# Side-chain recognition in a minibinder interface

The target is bacterial [formate-C-acetyltransferase]-activating enzyme.

Target sequence: MKGLIFNIQRYSIHDGGGIRTLVFFKGCPLKCPWCSNPESQNFEPEMVRIIDRCIHCKTCSLDEEECPSGAMTTFGTYMTVQEIVKEVQKDYIFYQTSGGGVTLSGGEVLSQWPFAVELLKELKRQGINTAIETSGQGPKDGLFQMTPYLDTVLYDFKIWNANQAKAILNGNMSVIIQNFEMLLNQDIKVIPRIPLIPGYTMQEENIKNIAQYLQTFDISEVHILPFHQYGRRKYEYLTKEYALRELSPPSDGEVNKIKTYLQSYQFDVVVGGL

Starting binder sequence: MEEELEDKFKLAEKLIKEIKEKGGEFKSKKAELFYKVYKKLKKDSKDNNEEVREDILEYLEQLLKILKEIR

The two are predicted to dock like this:
Amino acid sequence: MKGLIFNIQRYSIHDGGGIRTLVFFKGCPLKCPWCSNPESQNFEPEMVRIIDRCIHCKTCSLDEEECPSGAMTTFGTYMTVQEIVKEVQKDYIFYQTSGGGVTLSGGEVLSQWPFAVELLKELKRQGINTAIETSGQGPKDGLFQMTPYLDTVLYDFKIWNANQAKAILNGNMSVIIQNFEMLLNQDIKVIPRIPLIPGYTMQEENIKNIAQYLQTFDISEVHILPFHQYGRRKYEYLTKEYALRELSPPSDGEVNKIKTYLQSYQFDVVVGGL
Amino acid sequence: MEEELEDKFKLAEKLIKEIKEKGGEFKSKKAELFYKVYKKLKKDSKDNNEEVREDILEYLEQLLKILKEIR
């Protein structure tokens, strides 16, 4: 069994506690305009030209293997569980000393849930702390099958209004809510996260509705994730339109205002993840 | 080997201090986590086993590479 992975990012500190390796799954059912990983929205490997590397040779075949400069590359590689575990084990001392581990991210991990289950199982067998980042958009049975092998779930709440979530993100809020509540019945640490995107998620009513919902549960920790332009170059490489190309990140003042508002609900609020 | 380890530990400590002093909140948080790795490697380097010391040197070189990228 193989999973389609588009990146393995080492030495992250925002994504589940301690020093972690992130494994990025390709494929996502959502169409978030602010996505930092636009290559994840395609469920297949993608050949792209990294224009900064192109030497403009006159014999271009659009073939990665024949490109003399390495400008032609493929986003997305099929990997076995063993291949991934071999790579992430290189950093075991960093996990052990920091309380870190491996976080599955991407795209949407639920889009490849059978592979994710087998990967999480093997990571646990190796004594590695496990986490996923998820929108919750995916099969409940698939997410449930991951739960015995998960230490932490970072769970994103983006746009609360069901009609807006569908129209803007292609999100299904009833599925997302059902999956969240199922996770709360498991012996797993679940950390809600709210991306802060000006003009989309930062509206007062959106933050209020998410806070009021989360307050009904025994949840103490909430993360807020200010928008950044880290993915802009990827849109260029993929020749994808990027509506938020000119959007500035929220100011520190705007972020602190939302932090303080969420703290009034007695949440422990973390900015920028873990 | 012992001189090389000591020189690299000194450089790692210097880089951590520089990141904490000149970095923003994000970089300083990273430096604190990697300082935990630094302390573990330094403690383990007191072992007289040459194979252990060779392993520590490899991890320390990796730590230095990371710290230079953060800086």

All structures and changes in binding described here are computational predictions, unconfirmed by measurement.

1. Swap F to K at position 26, K to R at position 40 and Q to F at position 62, and the starting binder ends up weaker in prediction. Originally, binder F26 rests against target I13 and H14, binder K40 meets target T97, and binder Q62 hydrogen-bonds to target Y11 and D91. The variant cannot be placed reliably, but losing both an aromatic contact and a hydrogen-bonding amide is a plausible cost. The starting binder remains the current lead.

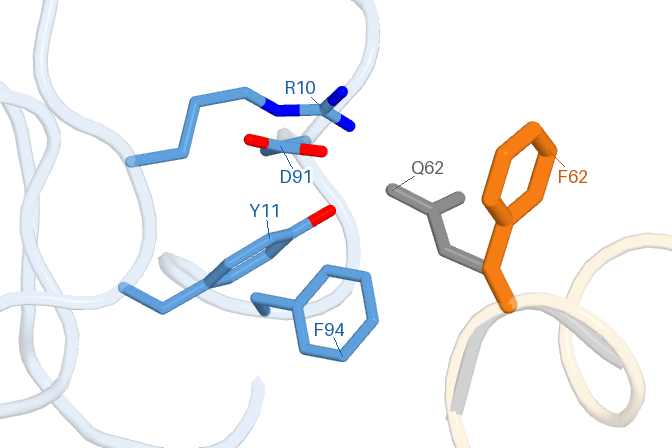
Q to F at position 62, overlaid on the earlier pose, with the old side chain gray, the new one orange, and target R10, Y11, D91 and F94 blue. Only one of the repeated predictions is pictured each time, with dashes for its possible hydrogen bonds; some don't hold up in repeat predictions, and the text doesn't count them.

2. In silico, L to A at position 33, F to P at position 34 and Y to E at position 59 should lower affinity sharply. In the current lead, L33 and F34 of helix 2 cover target Y11, I13, G18, I19 and F94, while binder Y59 lies against target I93. No dependable complex emerges. The swaps remove nonpolar surface and proline may distort the helix, though these effects cannot be separated.

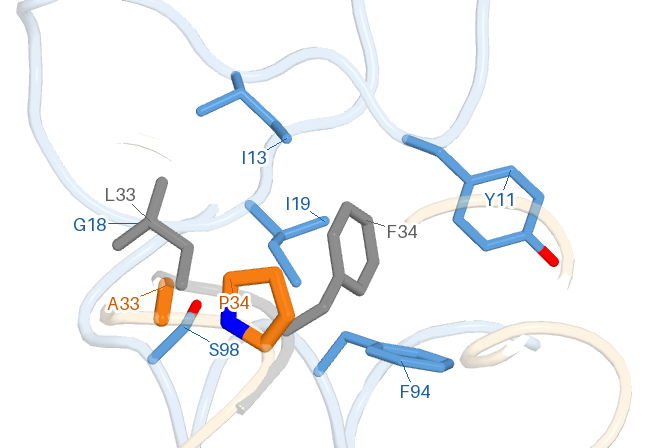
L to A at position 33 and F to P at position 34, with target Y11, I13, I19 and F94.

3. For K to L at position 30 and L to K at position 33, the model expects binding to fall steeply. Both original side chains touch target I13, and binder L33 also covers target G18 and I19. The new contacts are uncertain, but the exchange probably puts a charge against a nonpolar patch that cannot compensate for its lost hydration.

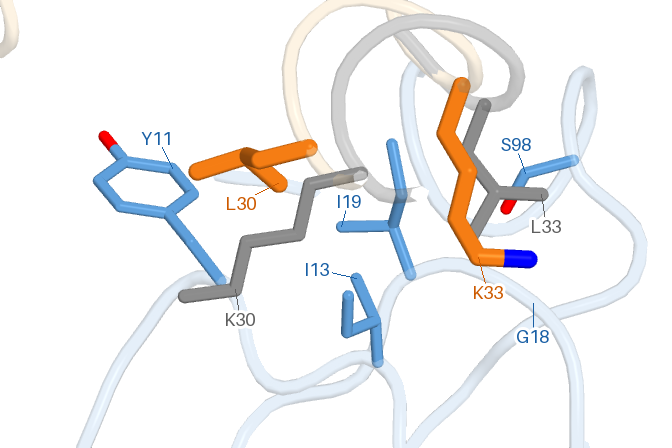
K to L at position 30 and L to K at position 33, with target Y11, I13, G18 and I19.

4. K to Q at position 36 with I to S at position 66 is expected to weaken the complex. Binder K36 only grazes target T97, whereas binder I66, on helix 3, sits against target Y11 and F94. Small, polar serine would cover those rings poorly, although there is no trustworthy geometry to confirm this.

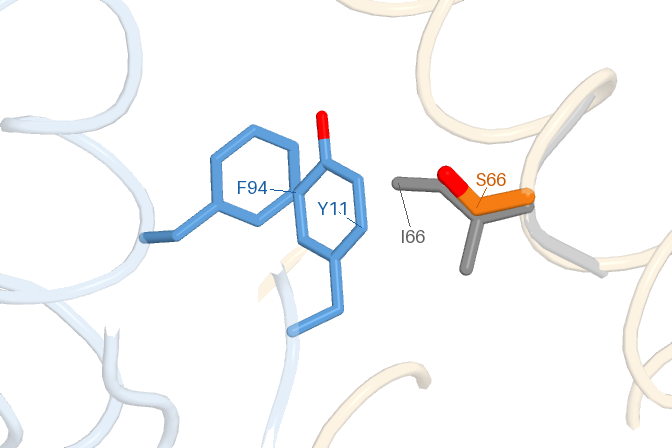
I to S at position 66, overlaid on the earlier pose, with target Y11 and F94.

5. K to R at position 36 and L to I at position 41 in the binder weaken predicted binding. The original residues lie at the fringe, brushing target T97 and I93 respectively. Both swaps are conservative and the variant's placement is unresolved, so the contacts do not explain the loss.

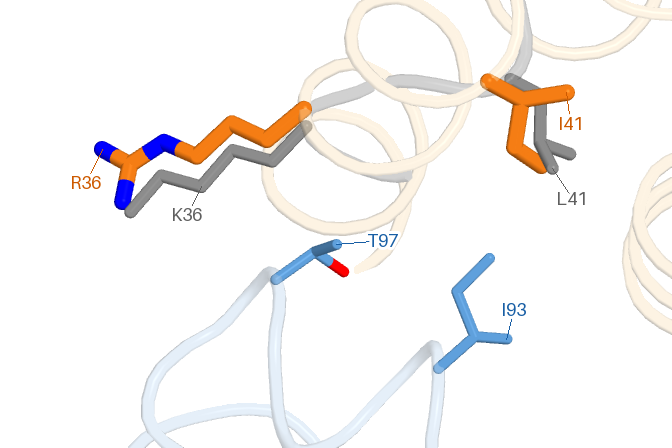
K to R at position 36 and L to I at position 41, with target I93 and T97.

6. Once L to A at position 33 and L to K at position 41 are made, the modelled interaction is severely undermined. No clear binding mode remains. Alanine is probably too short to replace leucine over target I13, G18 and I19, and lysine may add a penalty by bringing charge near target I93.

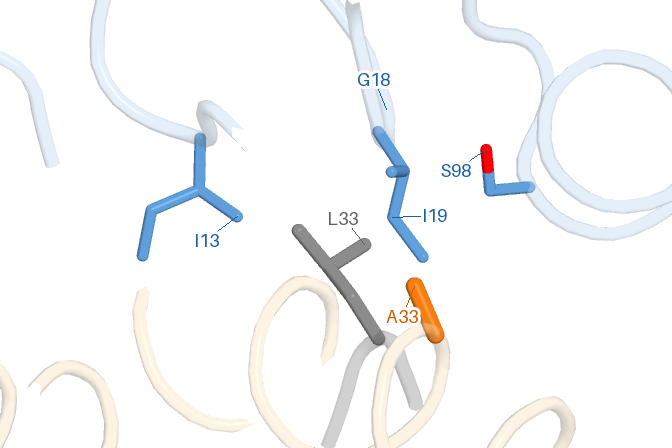
L to A at position 33, with target I13, G18, I19 and S98.

7. Swap K to N at position 40 and Q to I at position 62, and the binder is predicted to end up much weaker. Its position on the target is uncertain. Asparagine may fall short of target T97, and isoleucine, like phenylalanine in design 1, cannot reproduce glutamine's hydrogen bonds to target Y11 and D91.

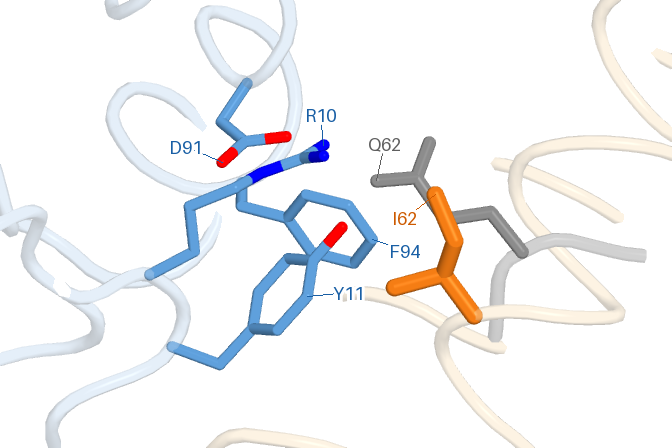
Q to I at position 62, with target R10, Y11, D91 and F94.

8. In silico, F to Y at position 26, L to Y at position 41 and I to Q at position 66 should greatly lower affinity. The new contacts cannot be assigned. Tyrosine keeps the ring that faces target I13 and H14, so suspicion falls more on added bulk near target I93, or on a polar amide facing target Y11 and F94.

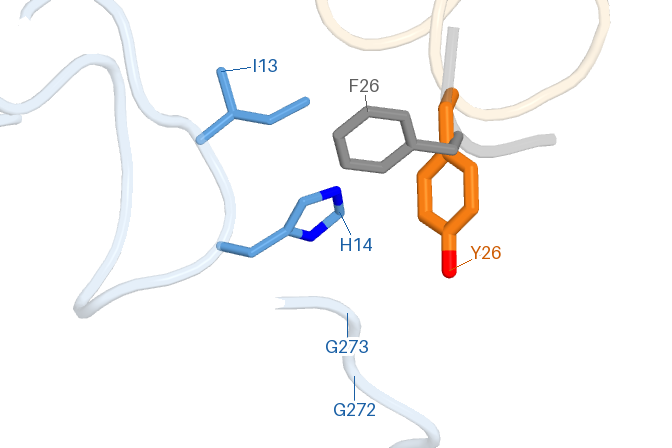
F to Y at position 26, with target I13, H14, G272 and G273.

9. For L to N at position 33 and Q to L at position 62, the model expects binding to fall a long way, and it settles on no reliable arrangement. The chemistry appears mismatched at both sites: a polar amide is offered to target I13 and I19, and a hydrocarbon to the carboxylate of target D91. The starting binder is still the current lead.

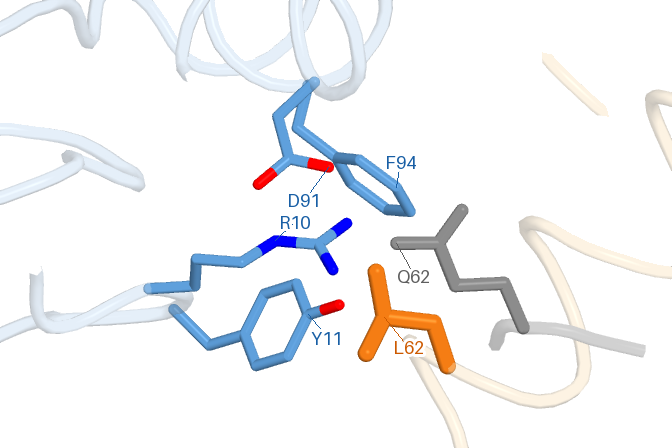
Q to L at position 62, with target R10, Y11, D91 and F94.

10. F to M at position 34 with I to L at position 70 is expected to strengthen the complex greatly. Binder M34 keeps the contacts with target I19 and F94 but gives up target Y11. Meanwhile, binder K30 gains a hydrogen bond to the backbone of target Y11, and binder K36 settles against target T97. Flexible methionine may let the helix seat better than a rigid ring does. Position 70 makes no lasting target contact before or after, though an indirect contribution is possible. Both swaps pass into the current lead.

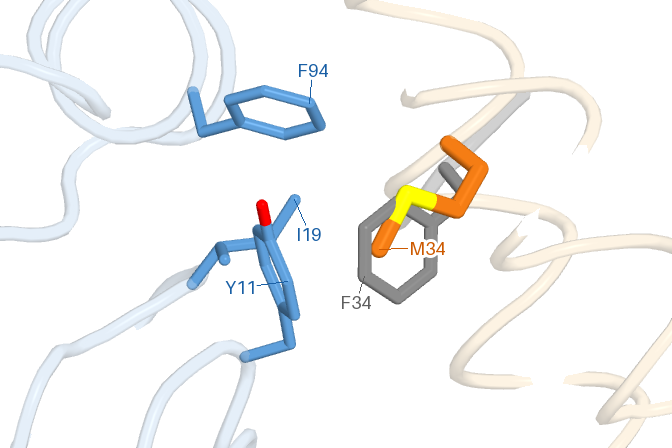
F to M at position 34, with target Y11, I19 and F94.

11. K to D at position 30 and K to R at position 36 in the binder weaken computed binding drastically. The variant has no well-defined placement. An aspartate side chain is short and cannot donate lysine's hydrogen bond to the backbone of target Y11, a likely cost. Arginine near target T97, also present in design 5, may contribute.

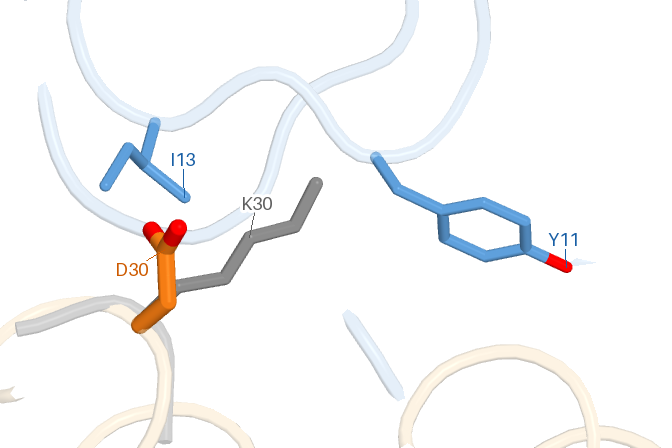
K to D at position 30, overlaid on the earlier pose, with target Y11 and I13.

12. Once L to E at position 33 and K to P at position 40 are made, the predicted interaction is badly undermined and its geometry becomes uncertain. Glutamate would bring charge to the nonpolar patch at target I13, G18 and I19. Proline removes the long chain lying along target I93 and T97 and may disrupt binder helix 2.

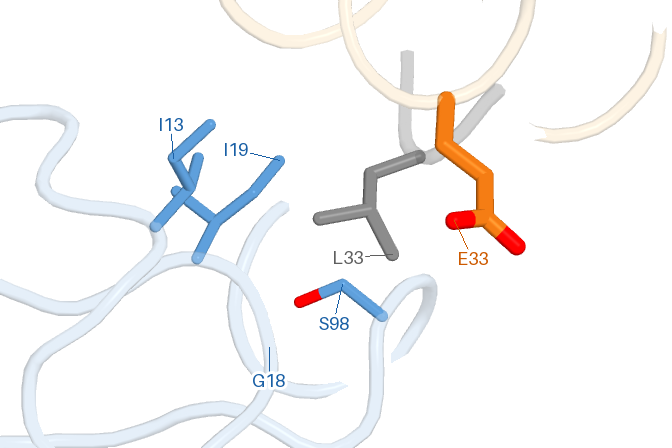
L to E at position 33, with target I13, G18, I19 and S98.

13. Swap K to E at position 30 and Y to E at position 59, and the binder is expected to end up far weaker. Although longer than aspartate, glutamate is equally unable to donate a hydrogen bond to the backbone of target Y11. It also seems a poor substitute for the ring against target I93. Without a credible complex, both explanations remain inferences.

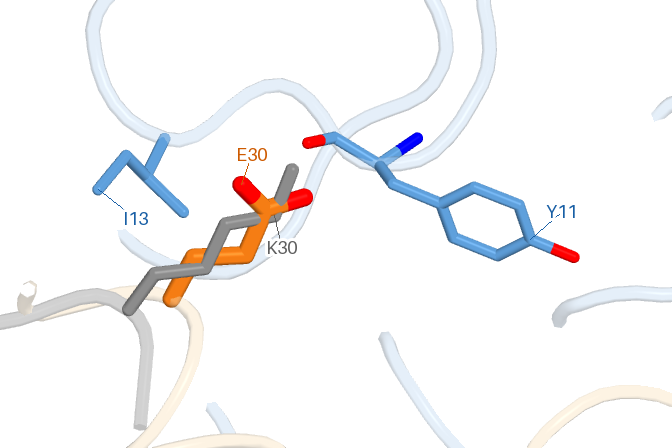
K to E at position 30, with target Y11 and I13.

14. In silico, K to R at position 29 and L to A at position 33 should lower affinity steeply. Both original residues contact target I13, and the new contacts are unresolved. Arginine preserves the charge, so the shortened side chain at position 33 is the likelier cause, consistent with designs 2 and 6. Design 10 remains the current lead.

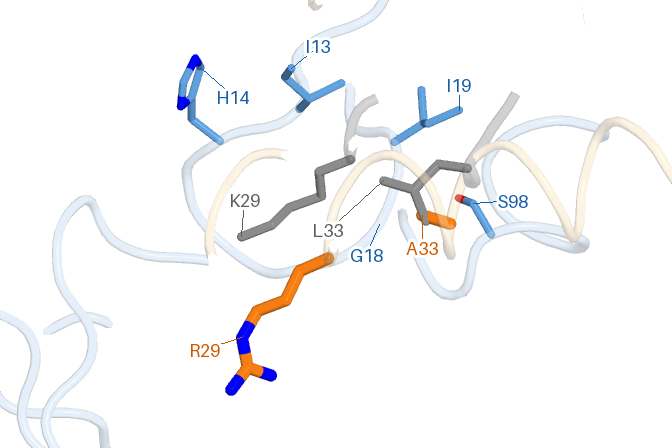
K to R at position 29 and L to A at position 33, with target I13, H14, G18 and I19.

15. For Q to R at position 62 and I to V at position 66, the model expects binding to rise. In design 10, binder Q62 hydrogen-bonds to target Y11. Arginine instead forms a salt bridge with target D91 and lies against target K90, hydrogen-bonding to its backbone. These gains apparently outweigh the nearby positive charge of target R10. Binder V66 keeps target Y11 but loses F94, and binder M34 regains contact with target Y11. This design becomes the current lead.

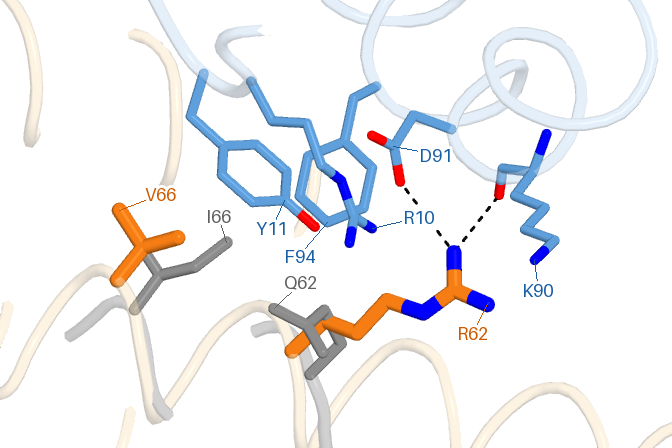
Q to R at position 62 and I to V at position 66, with target R10, Y11, K90, D91 and F94.

16. Once F to Y at position 26, K to E at position 29 and Y to S at position 59 are made, the modelled interaction is strengthened. Binder Y26 stays against target I13 and H14, while binder E29 keeps target I13 and adds a hydrogen bond to H14. Binder S59 only skims target I93 and F94, but binder L63 now reaches that phenylalanine. The new contacts may account for the gain, though no swap is tested alone. All three enter the current lead, including the tyrosine that accompanied a loss in design 8.

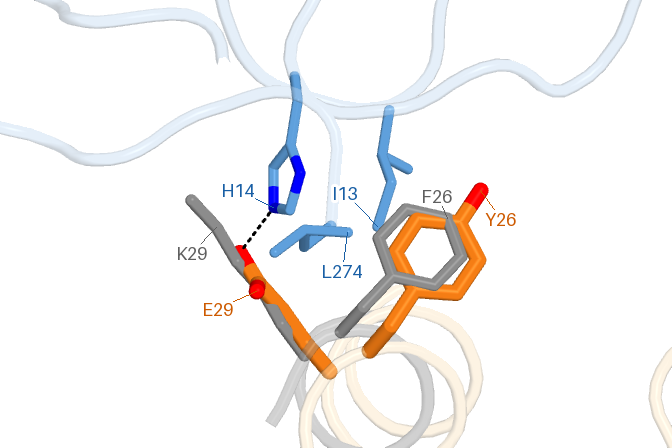
F to Y at position 26 and K to E at position 29, with target I13, H14 and L274.

17. E to A at position 29, K to A at position 30 and S to N at position 59 in the binder weaken predicted binding. The alanines scarcely reach target I13, and the hydrogen bonds to target H14 and the Y11 backbone disappear. Binder N59 meets target I93, and binder R62 gains target F94 but loses its salt bridge to D91. The added packing apparently cannot repay the lost polar interactions, and these swaps are not kept.

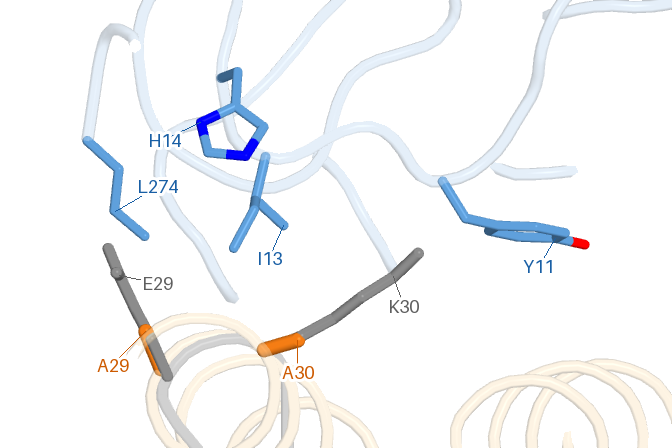
E to A at position 29 and K to A at position 30, with target Y11, I13, H14 and L274.

The best binder overall is design 16, which combines the swaps of designs 10, 15 and 16. It is predicted to bind far better than the starting binder, with a confidently modelled interface.

Final binder sequence: MEEELEDKFKLAEKLIKEIKEKGGEYKSEKAELMYKVYKKLKKDSKDNNEEVREDILESLERLLKVLKELR

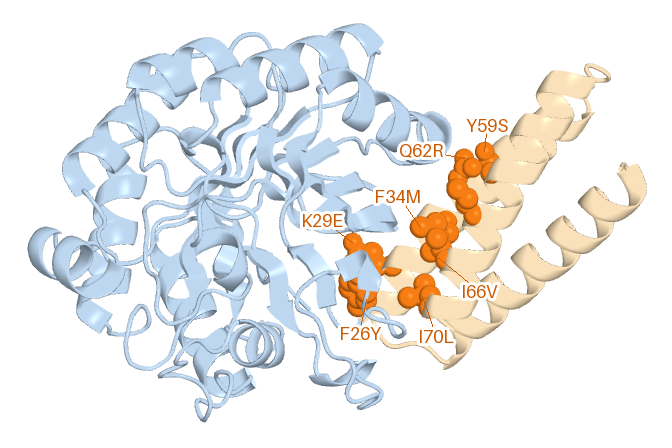
The whole final complex, with the target pale blue, the binder pale orange, and side chains that differ from the start as orange spheres.

The predictions favor a binder that covers target Y11, I13, I19 and F94 with nonpolar side chains. Leucine at binder position 33 has the most consistent support, since every design replacing it suffers a large predicted loss, albeit always alongside other swaps. Methionine at 34, valine at 37, leucine at 63 and a branched aliphatic residue at 66 complete this surface, with an aromatic ring at 26 beside target I13 and H14.

Around that core, the predictions favor polar groups with specific partners: glutamate at binder position 29 for target H14, lysine at 30 for the backbone of target Y11, and arginine at 62 for target D91 and the K90 backbone. Binder K36, K40 and L41 line target I93 and T97 and appear best retained, while position 59 accepts a small serine.

The changes to avoid, judging from these combined swaps, are small, polar or charged residues at binder position 33, loss of lysine at 30, purely nonpolar side chains at 62, polar ones at 66, and proline within helix 2.